# Substitutions at a nanobody interface with mouse Fgd5

The starting design was a 123-residue nanobody set against a largely helical surface of mouse FYVE, RhoGEF and PH domain-containing protein 5 (Fgd5). All structures and binding effects described here were predicted by computation, not measured.

Target sequence: RALVIAQELLSSEKAYVQMLQHLSLDFHGAVLRALENVEQEGREPLAQEELRQGLRELPAICDLHQGILESLEQRLGDCGEGQPQVADIFLAREQEFEHHAAHILQFDRYLGLLAESCLLSPRLATTVREFEQSSQGGGQSMKHRMLRVVQRLFQYQVLLTDYLNNLCPDSAEYDNTQSALTLISKVTDRANES

Starting nanobody: QLQLVETGGGLVKPGGSLRLSCVVSGFTFSRYWMAWVRQAPGKELEWVSSISYGGSYTYYEDSVKGRFTISTDNAKNTLYLQMSSLKPEDTAVYYCARESIYDRTLDEYFDHWGQGTQVTVSS

Predicted complex (target, then binder):
């Protein structure tokens, strides 16, 4: 049923936003502070501008998804047991999704730069290790956890496809959901291109 | 109904190569990320590599990067892990897994697992 799938979208978005907040506020802040401490100690600066720029995209991605979450909460809180209307939440954010596609393509590069910086800074290496050790569940590296940033766009494709299959084909929400899928597919196709 | 079946494990000498296969049934590879995860004796599970549908995005744990290659063949519904320059530290049971899309907790990243295949690297 469409409402059940829309509730799954909301629930998974809550979890995703919590993960992004952990990464963008806790990890990102800790890394920046470690980089400042190295500079204050007179060691060679580890502040590669490319790494700083890559890490700064996380707060913007977090803001995007916080907005999606808030809109989902409002729409599904107001909906009751009627047919949900959530597809336009994604349509309204096409430019934001397109804006972040290039960052998604470079995600492996940024993690590589972080790893190299850790070789040059024991404090940064300790910060990353401590953050990894705070993780829940065994076997999950920082790299795999940050990969979830990329995976969410693909998860939307699955969720919105399931949602579409449970809507009346004659409804406006059906048409809007088809448009949202086209938008997300366009973004992920651009991300797939080198 | 969904099944993941790994094959291709075995005993190999250090420096050797092995290719693991995971045949998937019960769904197509459409829009799902797939992964390899391993468990060395006495150790916790360790993520090894992930790949997007279509193969355009591949990610590796640092200790295997440059030595392992993840790939898919969508026509055969098969996930591969080509392993080269194998080290004794790579000895583990290797699982193929599907990345979750419905998890509501930060800890539940994989929703389906194969039974695993043993890889042993020793003289």
């Amino acid at each position: 049923r469409a409402l059940v799938i829309a509730q799954e979208l909301l629930s998974s978005e809550k979890a995703y936003v919590q993960m992004l907040q952990h990464l963008s506020l806790d990890f990102h802040g800790a890394v920046l502070r470690a980089l400042e401490n190295v500079e204050q100690e007179g060691r060679e600066p580890l502040a590669q501008e490319e790494l700083r720029q890559g890490l700064r995209e996380l707060p913007a991605i977090c803001d995007l998804h916080q907005g999606i979450l808030e809109s989902l909460e409002q729409r599904l809180g107001d909906c009751g047991e009627g047919q949900p209307q959530v597809a336009d939440i994604f349509l309204a954010r096409e430019q934001e999704f397109e804006h972040h596609a290039a960052h998604i393509l470079q995600f492996d590069r940024y993690l590589g730069l972080l790893a190299e910086s850790c070789l040059l800074s024991p404090r940064l290496a300790t910060t990353v290790r401590e953050f990894e050790q705070s993780s829940q569940g065994g076997g999950q590296s920082m790299k795999h956890r940050m990969l979830r940033v990329v995976q969410r766009l693909f998860q939307y494709q699955v969720l919105l496809t399931d949602y579409l299959n449970n809507l009346c084909p004659d409804s406006a929400e059906y048409d809007n959901t088809q448009s949202a899928l086209t938008l997300i597919s366009k973004v992920t196709d651009r991300a797939n291109e080198s | 109904q969904l099944q993941l079946v790994e094959t291709g494990g075995g005993l190999v000498k250090p420096g050797g190569s092995l290719r693991l296969s995971c045949v998937v049934s019960g769904f197509t590879f459409s829009r799902y990320w797939m992964a390899w995860v391993r468990q060395a004796p006495g150790k916790e599970l360790e993520w090894v590599s992930s790949i997007s549908y279509g193969g355009s995005y591949t990610y590796y744990e640092d200790s295997v990067k440059g030595r392992f290659t993840i790939s898919t063949d969508n026509a055969k519904n098969t996930l591969y892990l080509q392993m080269s320059s194998l080290k004794p530290e790579d000895t583990a049971v290797y699982y193929c897994a599907r990345e979750s899309i419905y998890d509501r907790t930060l800890d539940e990243y994989f929703d389906h697992w194969g039974q695993g295949t043993q890889v042993t690297v020793s003289s």

Numbering runs sequentially along each chain, not by an antibody scheme. At the centre, binder Trp33 in CDR1 lay against target Leu147, Gln151 and Phe154. In CDR3, Glu99 and Asp103 formed salt bridges with target Arg148, and Arg104 paired with target Glu8. CDR2 reached target Ala191 and Asn192, while the framework met target Lys143 and His144.

## Round 1: Tyr53Ser/Ser56Thr

Tyr53Ser/Ser56Thr came out level with the start in the prediction and was not kept. In CDR2, Ser53 grazed target Phe154, whereas the tyrosine had had no stable partner. Thr56 lost the serine's contact with target Asn192.

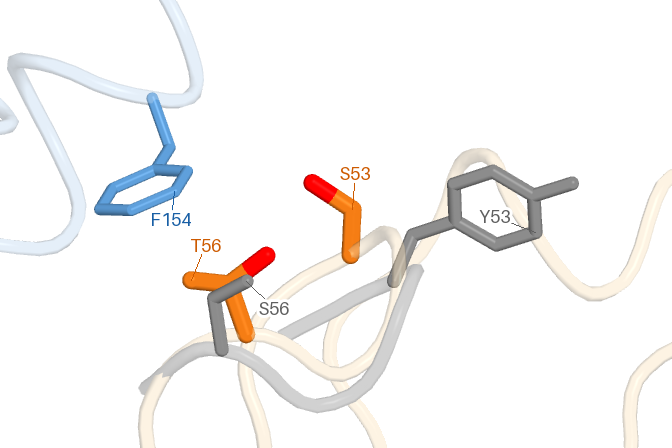
Tyr53Ser/Ser56Thr near target Phe154, with the old binder overlaid on the new pose, old side chains gray, new ones orange and target residues blue. Throughout, dashed lines are the polar contacts of just the one model drawn; only those that persist from model to model count as bonds in the text.

## Round 2: Tyr53Ser/Ser100Thr

Tyr53Ser/Ser100Thr came out slightly ahead and became the working design. In CDR3, Thr100 gave up the serine's backbone hydrogen bonds to target Arg148 and Gln155, but the backbone of binder Ile101 picked up the latter. Binder Ser52 settled against target Phe154, and binder Tyr59 bonded to target Asn192. Neither substitution was tested alone, so neither could take the credit.

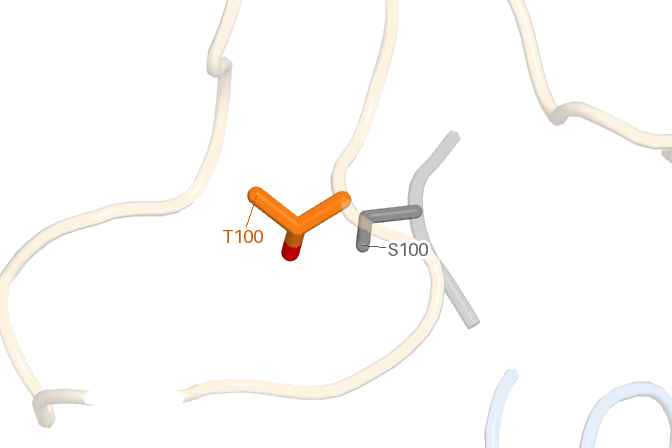
Ser100Thr, with no target residue near enough to draw.

## Round 3: Gly54Ser/Thr100Ser

With Gly54Ser/Thr100Ser, the design fell slightly behind and was dropped. CDR2 position 54 had no lasting target contact before or after. Binder Ser100 recovered both backbone hydrogen bonds, but the new contacts of binder Ser52 and Ile101 disappeared, possibly offsetting that gain.

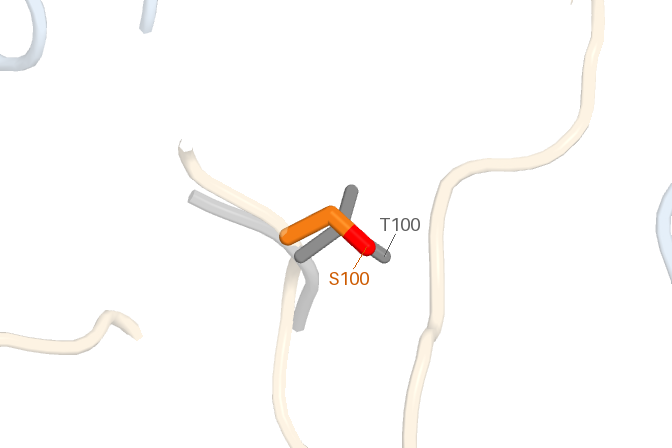
Thr100Ser, with no target residue within drawing range.

## Round 4: Trp33Phe/Thr100Ser

Trp33Phe/Thr100Ser came out behind the working design and was discarded. Binder Phe33 retained target Gln151 and Phe154 but no longer reached target Val150. The larger tryptophan ring probably filled this partly nonpolar patch better, although the reversion at position 100 may have contributed.

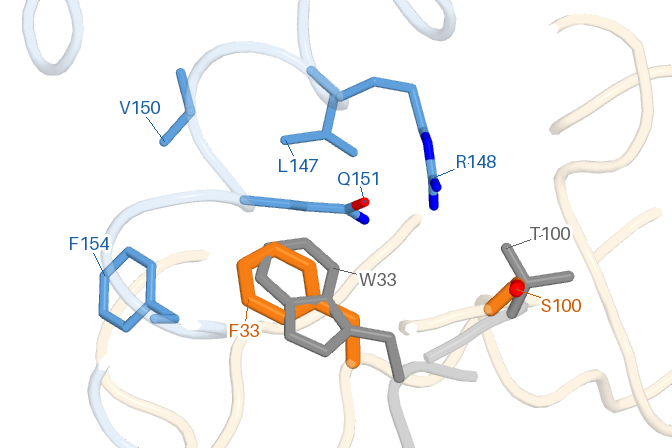
Trp33Phe/Thr100Ser with target Leu147, Arg148, Val150, Gln151 and Phe154.

## Round 5: Thr100Ser/Tyr102Phe

The prediction put Thr100Ser/Tyr102Phe about even with the working design, which stayed in place. The CDR3 ring at position 102 moved from target Ser12 to target Leu159, a reasonable nonpolar partner once the hydroxyl was gone. Binder Ser100 made a backbone hydrogen bond to target Gln155.

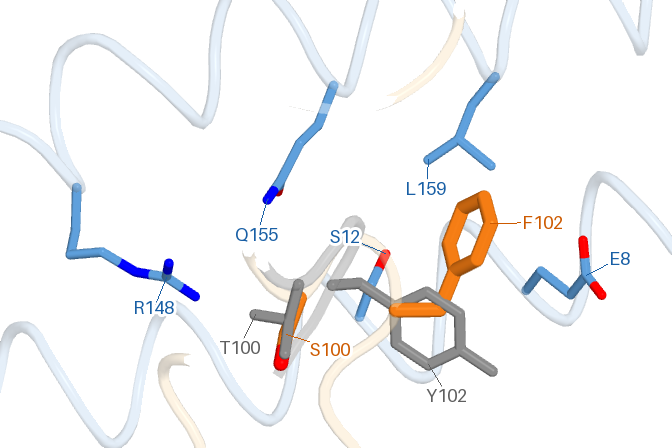
Thr100Ser/Tyr102Phe with target Glu8, Ser12, Arg148, Gln155 and Leu159.

## Round 6: Ser50Thr/Thr100Ser

Ser50Thr/Thr100Ser finished slightly behind and was not adopted. In CDR2, Ser50 had only brushed target His144, whereas Thr50, with its extra methyl group, rested against target Leu147. Losses elsewhere may have outweighed this: binder Ser52 left target Phe154, and framework Glu61 lost its hydrogen bond to target Ser141.

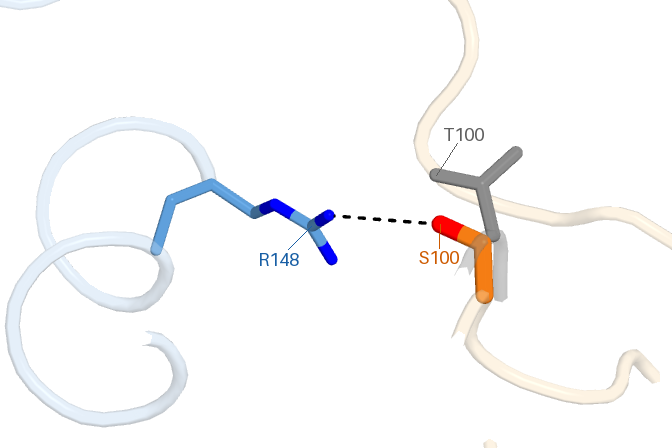
Thr100Ser beside target Arg148.

## Round 7: Tyr57His/Thr100Ser/Asp103Glu/Thr105Ser/Leu106Phe

Tyr57His/Thr100Ser/Asp103Glu/Thr105Ser/Leu106Phe came out ahead in the prediction, and all five substitutions were carried forward. In CDR2, Tyr57 had touched target Phe154 and Asn192 and bonded to target Asp189. The smaller histidine stayed against target Asn192 and hydrogen-bonded to target Ser194 and the backbone of target Ala191.

In CDR3, Ser100 regained its backbone bonds, Glu103 preserved the salt bridge to target Arg148, Ser105 skimmed target Ala15, and Phe106 lay against target Met19. The gain could not be assigned to any one substitution.

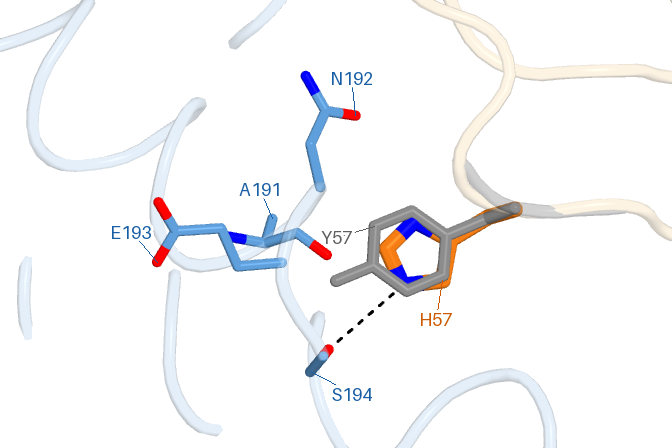
Tyr57His near target Ala191 to Ser194, with the old binder overlaid on the new pose.

## Round 8: Ala35His/His57Tyr/Ile101Val

Ala35His/His57Tyr/Ile101Val left the prediction essentially unchanged and was set aside. In CDR1, His35 lightly met target Gln151, where alanine had made no stable contact. Binder Tyr57 reached target Leu105 and Phe154, and binder Val101 retained target Val158 and Leu159. Any added packing may have been cancelled by binder Glu99 losing target His144 and Arg148.

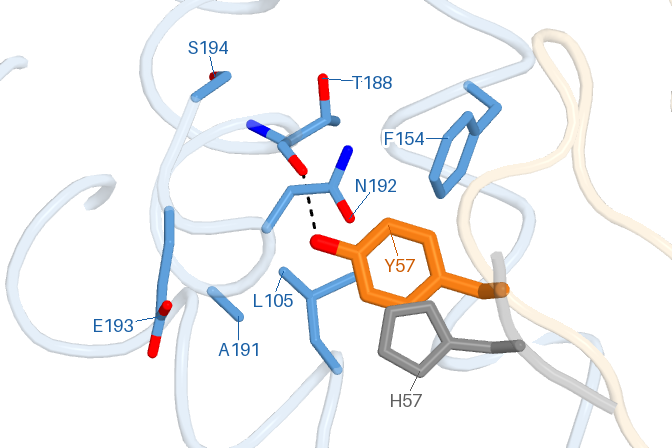
His57Tyr with target Leu105, Phe154, Thr188 and Ala191 to Ser194.

## Round 9: Asp107Tyr

On its own, Asp107Tyr came out behind and was not retained. The CDR3 aspartate had only grazed target Gln136 and Gly137, while the tyrosine spread across target Ser134 to Gln136. Elsewhere, binder Tyr32 left target Val158, and binder Ser56 and His57 lost hydrogen bonds. This suggested that contact at one edge came at the expense of another.

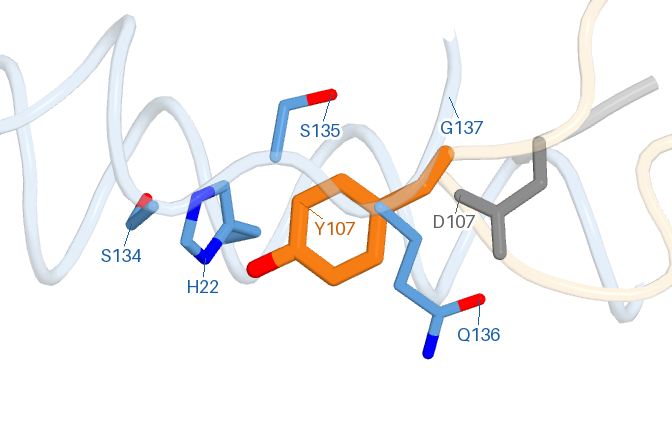
Asp107Tyr with target His22 and Ser134 to Gly137.

## Round 10: His57Tyr/Glu103Met

His57Tyr/Glu103Met roughly tied with the working design and did not replace it. Binder Met103 exchanged the salt bridge to target Arg148 for packing against target Tyr16, and binder Tyr57 traded hydrogen bonds for contact with target Ile104 and Phe154. A charge at position 103 therefore seemed dispensable in this setting.

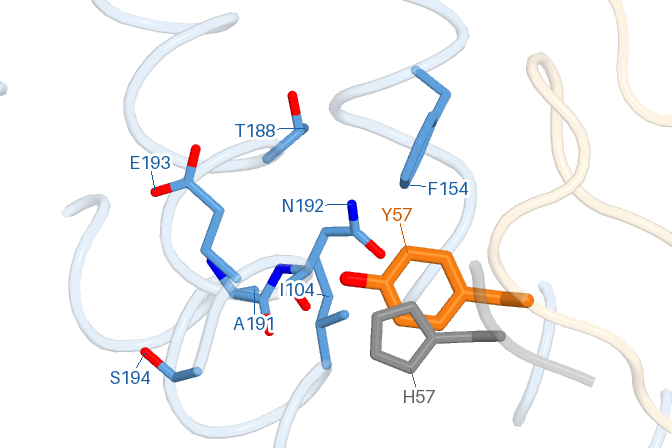
His57Tyr with target Ile104, Phe154, Thr188 and Ala191 to Ser194.

## Round 11: His57Tyr/Asp107His

His57Tyr/Asp107His probably fell behind, and the working design stood. Binder His107 hydrogen-bonded along the target backbone from Ser135 to Gly137, but binder Tyr57 lacked the bonds its predecessor had made. Binder Arg31 and Tyr32 also stopped packing against target Val158, resembling the trade in round 9.

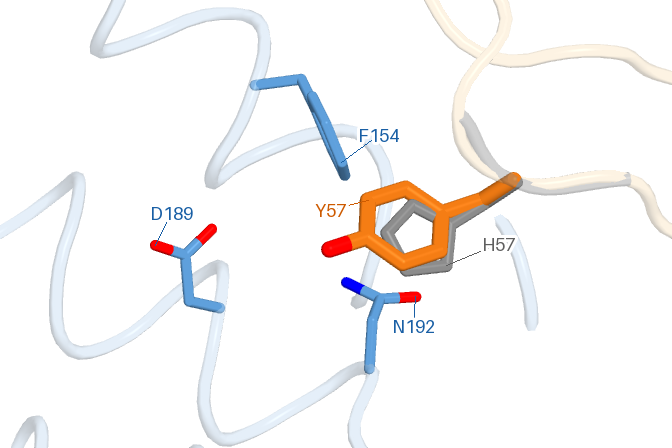
His57Tyr near target Phe154, Asp189 and Asn192, with the old binder overlaid on the new pose.

## Round 12: Ile101Val/Glu103Met/Asp107Tyr

Ile101Val/Glu103Met/Asp107Tyr moved ahead in the prediction and became the working design. Binder Val101 kept the isoleucine's contacts with target Gln155, Val158 and Leu159. Binder Met103 gave up the salt bridge and lay against target Ser12 and Ala15, small residues that could accommodate a flexible nonpolar chain. Binder Tyr107 merely brushed target Gln136.

Each substitution had appeared earlier without a gain, so the benefit seemed to depend on context. The contacts did not clearly explain it.

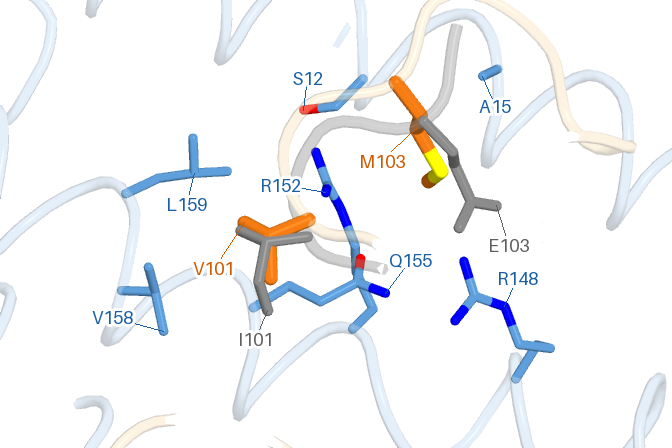
Ile101Val/Glu103Met with target residues including Ser12, Ala15, Arg148, Gln155, Val158 and Leu159.

## Round 13: Tyr32Phe/His57Gln/Met103Gln

Tyr32Phe/His57Gln/Met103Gln came out neither ahead nor behind and was not kept. Binder Phe32 held target Val158 without the hydroxyl, and binder Gln57 hydrogen-bonded to target Asn192 as histidine had. Binder Gln103 replaced the methionine's packing with a hydrogen bond to target Arg148.

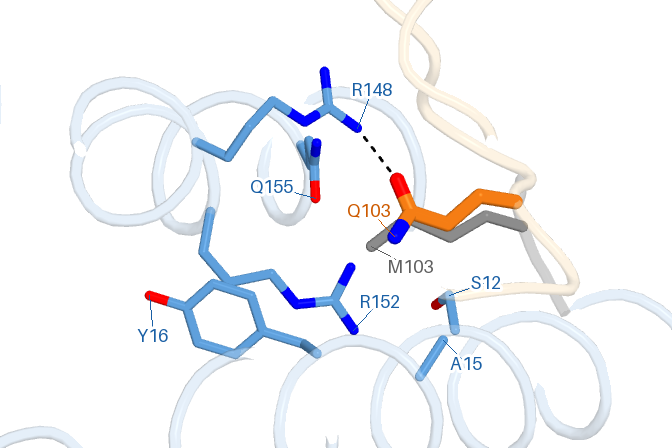
Met103Gln with target Ser12, Ala15, Tyr16, Arg148, Arg152 and Gln155.

## Round 14: Ser53Pro/Phe106Glu

The prediction for Ser53Pro/Phe106Glu was about level, leaving the working design unchanged. Binder Pro53 met target Phe154 more fully than serine had. Binder Glu106 retained target Gln18 and Met19 and added a hydrogen bond to target His22. Binder Arg31, however, lost its salt bridge to target Asp162, perhaps balancing these gains.

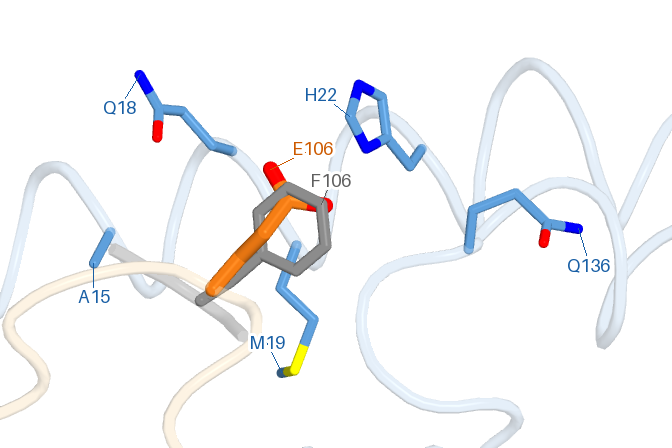
Phe106Glu with target Ala15, Gln18, Met19, His22 and Gln136.

## The resulting design

The best design was that of round 12, which came out far ahead of the start in the prediction. It carried Tyr53Ser/Tyr57His/Ile101Val/Asp103Met/Thr105Ser/Leu106Phe/Asp107Tyr.

Final nanobody: QLQLVETGGGLVKPGGSLRLSCVVSGFTFSRYWMAWVRQAPGKELEWVSSISSGGSHTYYEDSVKGRFTISTDNAKNTLYLQMSSLKPEDTAVYYCARESVYMRSFYEYFDHWGQGTQVTVSS

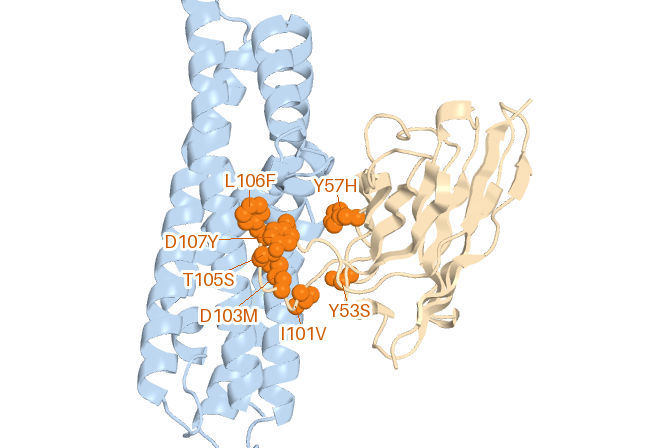
The final complex, with Fgd5 pale blue, the nanobody pale orange and side chains that differ from the start as orange spheres.

## What the predictions favored against Fgd5

The confidently modelled final interface rested on a retained core. Binder Trp33 supplied a large aromatic ring for the target helix from Leu147 to Phe154, and binder Glu99 supplied an acid for target Arg148. Binder Trp47, Tyr109 and Phe110 surrounded target His144. Binder Arg31, Asp62 and Arg104 offered complementary charges to target Asp162, Lys143 and Glu8, respectively. Of these positions, only 33 was varied.

Around that core, the predictions favored designs with a small residue at binder position 53, a hydrogen-bonding side chain at 57 and a branched aliphatic one at 101, although all were changed in combinations. Positions 103 and 106 tolerated both polar and nonpolar side chains.

The predictions argued against shrinking Trp33, tested only alongside a second substitution, and against pressing position 107 onto target Ser134 to Gly137 at the cost of CDR1 and CDR2 contacts. Tyrosine there fell behind alone yet belonged to the best design, so a substitution was best judged together with its neighbours and across the whole interface.